# Substitutions in a minibinder for ATP synthase subunit epsilon

The target was ATP synthase subunit epsilon from Actinobaculum.

Target sequence: MIHVDIVSQAGRMWEGTAESVVVTTETGETGILKNHQPLLALLVAGQVRVTDLDGTKHVFDCGEGFVTVDDNQVIIAVDAAHEVASSAA

Starting binder: NEDEFTPGELIKILFDLVKEVKKYAKTGSYSDIQEKIREKLKDKLSKKKIEAFFKQIQSDPVLSKLFNRIEKFIIENQ

Computed backbone of the complex, before any changes:
């Protein structure tokens, strides 16, 4: 499992344990799973998609930012992040 | 208190730093991240306010990890 933090100008947008997170780097979409090698990469505007341990997907429309990965801990810092609305009912 | 930064202000400074770090990694510049941040902010903020930035970064569990990983990246790319 990995630990994911998403922070933006509005503060911490999401925090939790996940199976995977997908980000959009300057070279394309990158999937981050357990035991991913250390990474520091710039992010372009795009989605951040988190799959939690239950398989539930949490999707954010994000602006530019960066991602760091080390020791199964993923931190995503972006200028803006807005969770894709999901039906609560 | 004038010594507080919003999360957005902290992230913006760090984002700009990461962009510079990725650029400087090609030149082999030794990382003096704190000096680069101080130089960038010296025209906008007092010296006291700049030191408050570092203190606030280091007291935040998420942002301190971000800062440390940026430093590690610079060191590893020398």

Every structure and binding outcome described here was computed, and none was measured.

## Helix 1 opposite the target's E64–F66 stretch

The binder bearing F15Q was predicted to engage the target less tightly than the running best, at this point the starting design. In helix 1, F15 had rested against target E64, G65 and F66, whereas glutamine reached only G65. Binder I11 and V62 also lost contacts, while I11 and I70 made new ones. A polar amide probably covered this patch less well than a nonpolar side chain.

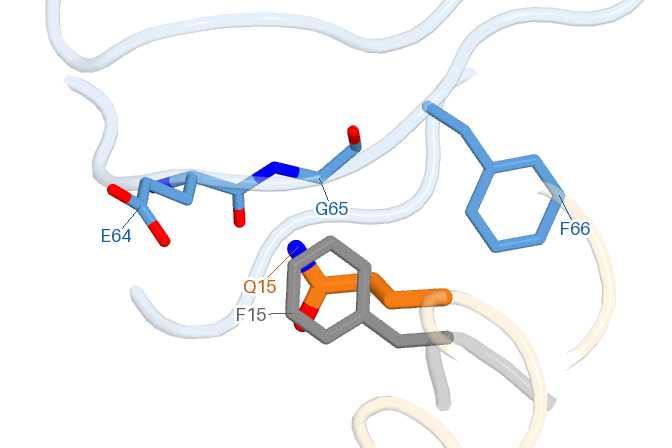
F15Q with target E64, G65 and F66, showing the old side chain in gray, the new one in orange and target residues in blue. Dashes in these pictures mark polar contacts in a single prediction; the discussion ignores those that don't recur across predictions.

F15E sharply decreased the binder's predicted affinity. No reliable docked arrangement emerged, so the new contacts were unknown. Glutamate may have suffered both from replacing a hydrophobic group and from bringing negative charge near target E64.

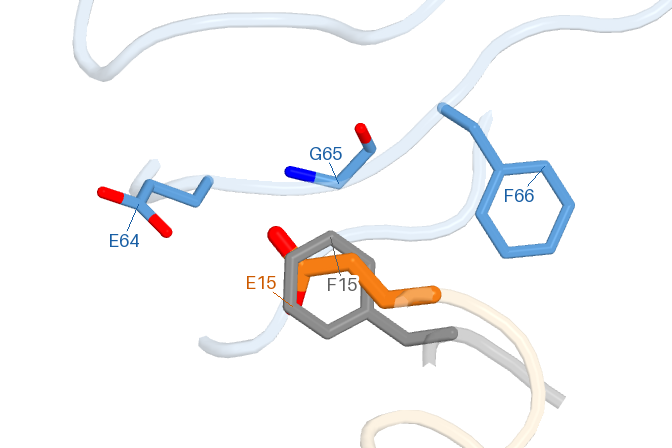
F15E beside target E64, G65 and F66.

## Both helices around the hydrophobic patch

In the model, F73L appeared to leave the binder much worse at binding the target. The F73 ring, in helix 4, had lain against target L40, and the mutant could not be placed with confidence. Leucine was still hydrophobic, which suggested that the ring's size or flat shape mattered.

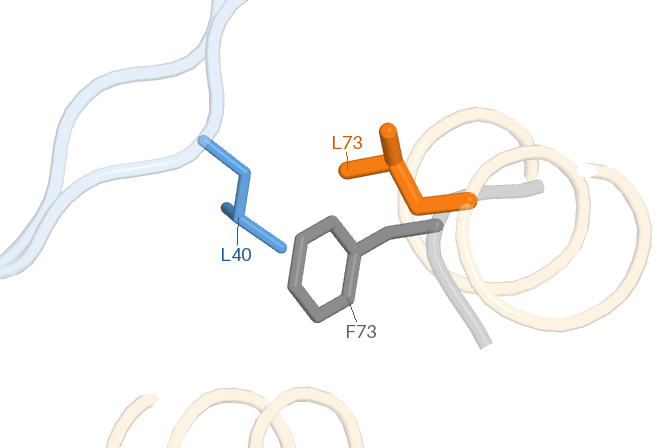
F73L near target L40.

Once K19E was in the sequence, computed affinity was far lower. Binder K19, in helix 1, had leaned on target L42; the mutant's binding mode was uncertain. Lysine's long aliphatic stem can shield a leucine, whereas glutamate is shorter and might have been repelled by target E64.

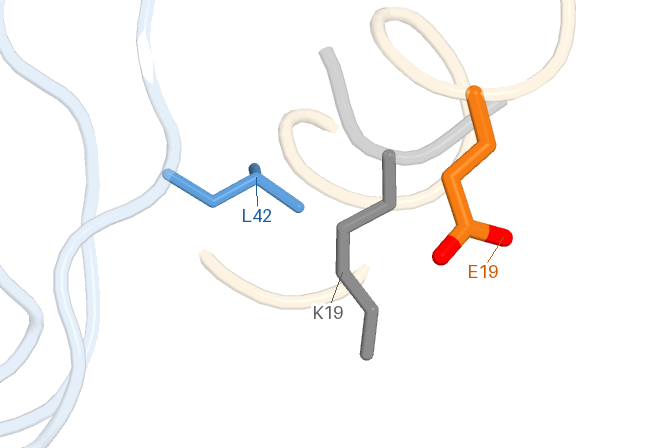
K19E near target L42.

With K72R in place, the binder underperformed the running best in the prediction. Lysine and arginine at this helix 4 position both formed a salt bridge with target D70, so the contacts did not explain the decline.

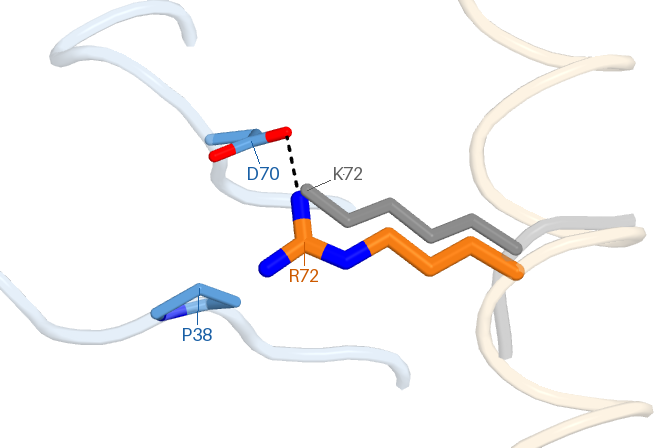
K72R with target P38 and D70.

Once L14V was introduced, the design was modelled as a much weaker binder. L14, in helix 1, had sat against target F66, and the mutant yielded no dependable complex. Valine is shorter, branches next to the backbone and favors helices less, any of which could have disturbed the fit.

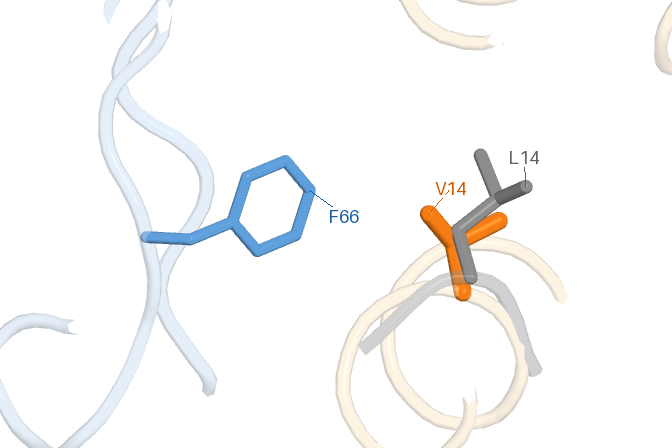
L14V opposite target F66.

The binder bearing G8A was expected to hold the target less tightly than the running best. Near the start of helix 1, glycine had only grazed Q9 in a target loop, while alanine's methyl group settled against it. The added contact brought no predicted benefit, and the cause of the loss was unclear.

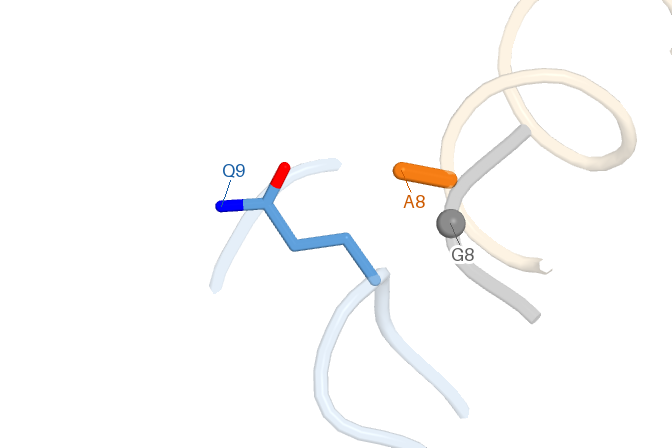
G8A beside target Q9.

## Helix 4 along the target's T68–I75 strands

R69K greatly decreased the binder's computed affinity. Binder R69 had lain across target T68, D70 and Q73, hydrogen bonding to T68 and Q73 and to the backbone of D70 and Q73. Lysine kept the backbone bond to D70 and touched T68, D70 and I75, but lost the other hydrogen bonds. Binder V62 also parted from target D5. Positive charge was evidently not enough, and arginine's flat, hydrogen-bonding end may have been what suited the site.

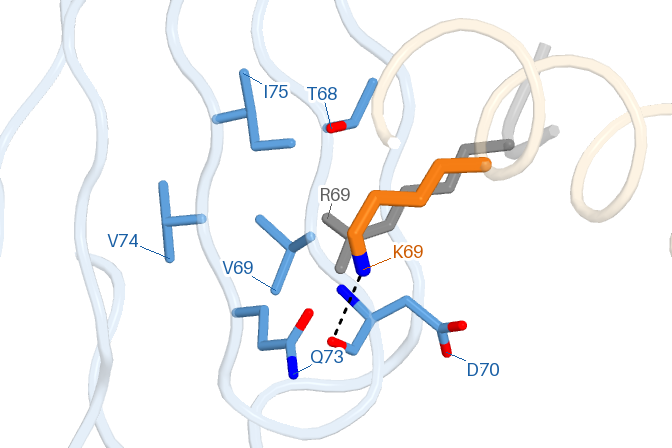
R69K with target T68, V69, D70, Q73, V74 and I75.

In the model, R69H appeared to leave the binder better at binding the target. Histidine kept the hydrogen bond to target T68 and the close contact with T68, D70 and Q73, and it reached I75, though arginine's other hydrogen bonds disappeared. Binder K72 also nestled against target D70, and binder F73 gained target L39.

Arginine and histidine shared a planar group and the T68 bond, both missing with lysine. The compact ring may have supplied these with a closer fit. This mutant became the running best.

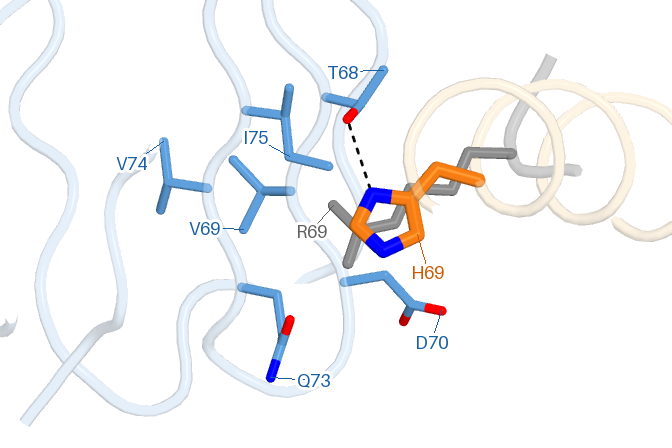
R69H with target T68, V69, D70, Q73, V74 and I75.

Once L66R was added to that design, predicted affinity was far lower. Binder L66, in helix 4, had fitted against target F66, T68 and I75. The mutant had no trustworthy placement, plausibly because a long, charged side chain could not be accommodated on this largely nonpolar surface.

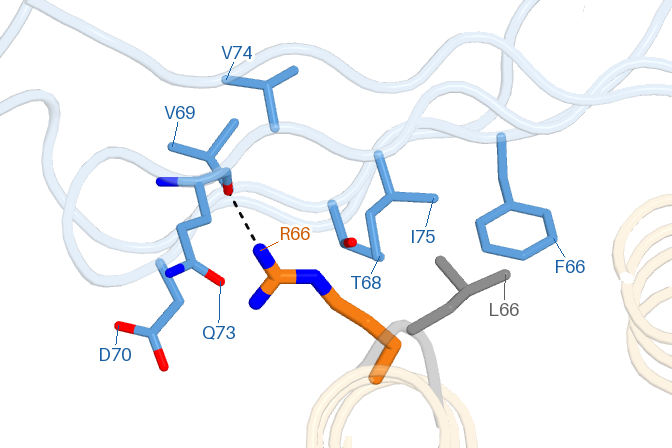
L66R with target F66, T68, V69, D70, Q73, V74 and I75.

## The C-terminal end of helix 1

With V21A in place, the binder was predicted to fall short of the running best. Valine had only brushed target L40, and alanine made no consistent contact with the target. Binder F15 also lost its contact with target E64. The valine may have helped to support the interface from its edge.

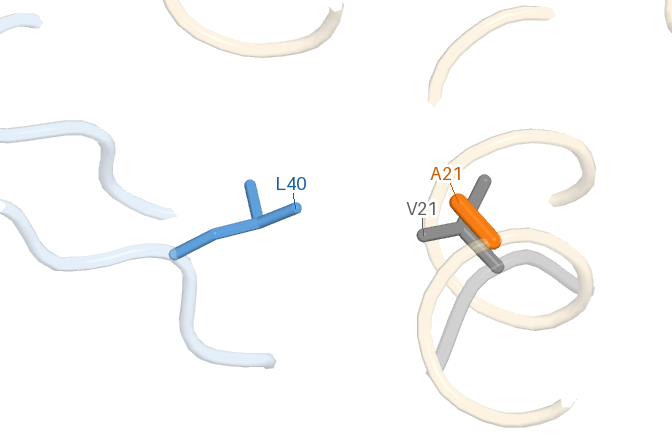
V21A near target L40.

Once A25I was introduced, the design was modelled as a tighter binder. Neither alanine nor isoleucine touched the target consistently, so contacts did not account for the gain. Better packing within the binder was one untested possibility. A25I was carried forward with R69H as the new running best.

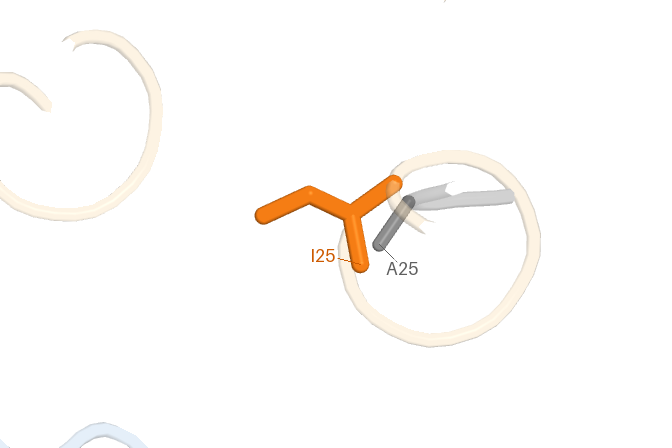
A25I, with no target residue close enough to be drawn.

## Side chains facing the target's L40 and F66

The binder bearing L14F was predicted to engage the target far less tightly than the running best. Phenylalanine touched target F66, as leucine had, so the contacts offered no explanation. With valine also faring badly, the position seemed to need a particular shape, which extra hydrophobic bulk could not replace.

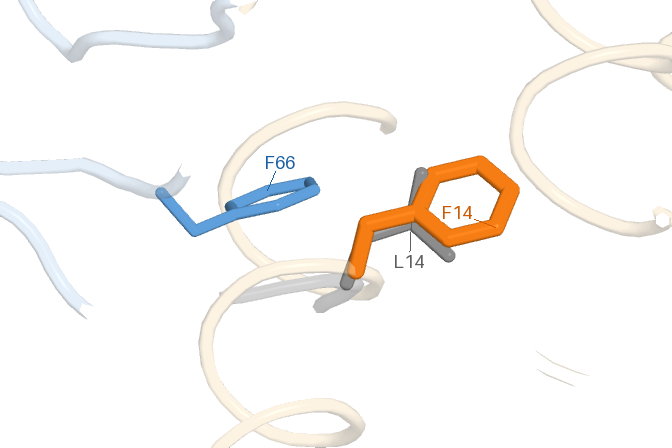
L14F opposite target F66.

F73M markedly decreased the binder's expected affinity. Methionine retained the ring's contacts with target L39 and L40 and extended to P38, yet the wider reach did not help. Together with the leucine mutant, this suggested that a rigid aromatic face suited the spot better than an aliphatic chain.

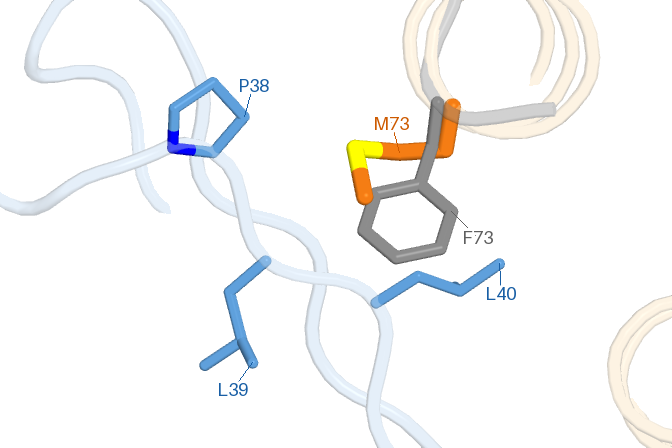
F73M with target P38, L39 and L40.

In the model, L66Y appeared to leave the binder much worse at binding the target. Leucine had been seated against target F66, T68 and I75, but no credible complex was obtained with tyrosine. Like arginine, tyrosine is larger and has a polar tip, so crowding or burial of that tip may have been responsible.

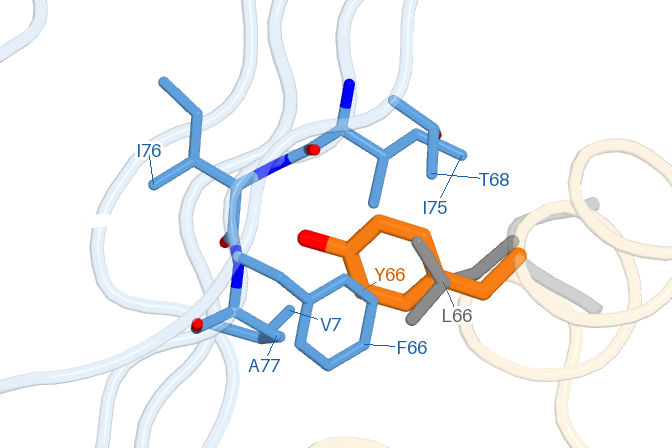
L66Y with target V7, F66, T68, I75, I76 and A77.

Once F15L was in the sequence, predicted affinity was essentially unchanged. In the running best, F15 touched target L42, E64, G65 and F66. Leucine kept all but L42, and binder K19 gained a salt bridge with target E64. Set beside the glutamine and glutamate mutants, this implied that position 15 needed hydrophobic character but could do without a ring. The running best kept its phenylalanine.

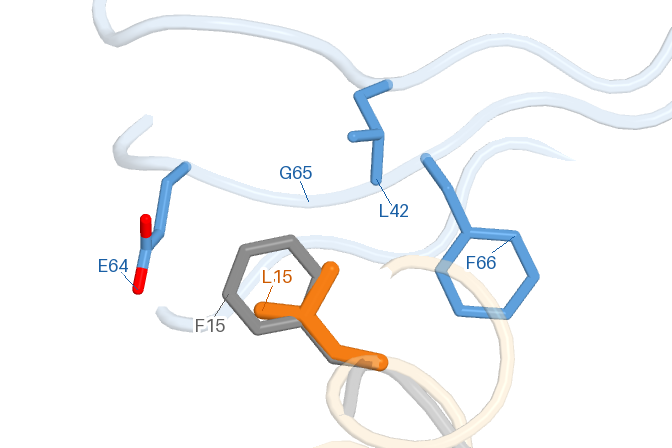
F15L with target L42, E64, G65 and F66.

With L14I in place, the binder was computed to underperform the running best by a wide margin. Isoleucine still met target F66, but binder V18 lost target L42, binder V62 lost target V7, and binder I70 lost target F66. Moving the side chain's branch point may have shifted how both helices sat, consistent with the poor predictions for valine and phenylalanine here.

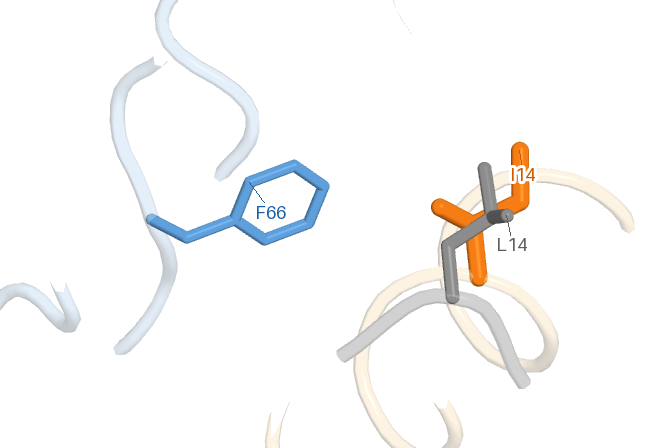
L14I opposite target F66.

## The resulting design

The best design overall carried A25I+R69H. It was predicted to bind far better than the starting binder, and its interface was modelled with confidence.

Final binder: NEDEFTPGELIKILFDLVKEVKKYIKTGSYSDIQEKIREKLKDKLSKKKIEAFFKQIQSDPVLSKLFNHIEKFIIENQ

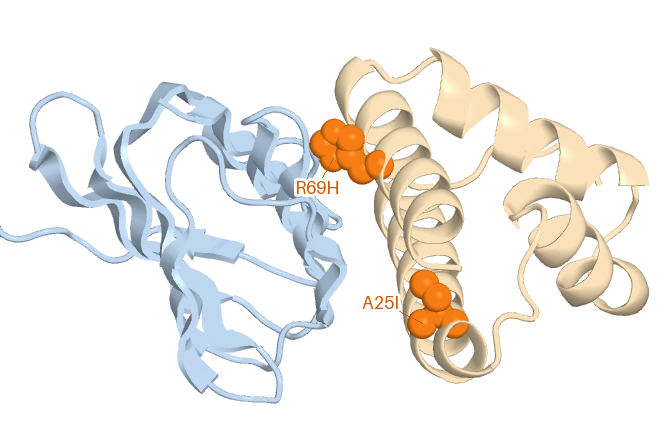
The whole final complex, with the target in pale blue, the binder in pale orange and the side chains that differ from the start as orange spheres.

## What the target wants from a binder

The predictions favored helices 1 and 4 laying closely fitted nonpolar side chains across the target's strands, especially L40, L42, F66 and I75. On the binder, that meant leucine at 14 and 66, phenylalanine at 73, and phenylalanine or leucine at 15. Binder I11, V18, V62 and I70 extended this surface, K65 lay against target Q73 and I75, and K22 hydrogen bonded to the backbone of target L40, though none of these was varied.

At the polar edge, the predictions favored histidine at binder position 69, hydrogen bonded to target T68, and lysine at 72, paired with target D70. They also preferred lysine to glutamate at 19, beside target L42. Outside the main contacts, glycine at 8, valine at 21 and isoleucine at 25 did better than the alternatives compared.

The predictions argued against polar or acidic residues at binder position 15, large side chains with polar tips at 66, and aliphatic replacements at 73. They also warned against assuming that similar residues were interchangeable: isoleucine or valine at 14, lysine at 69 and arginine at 72 all lowered predicted binding.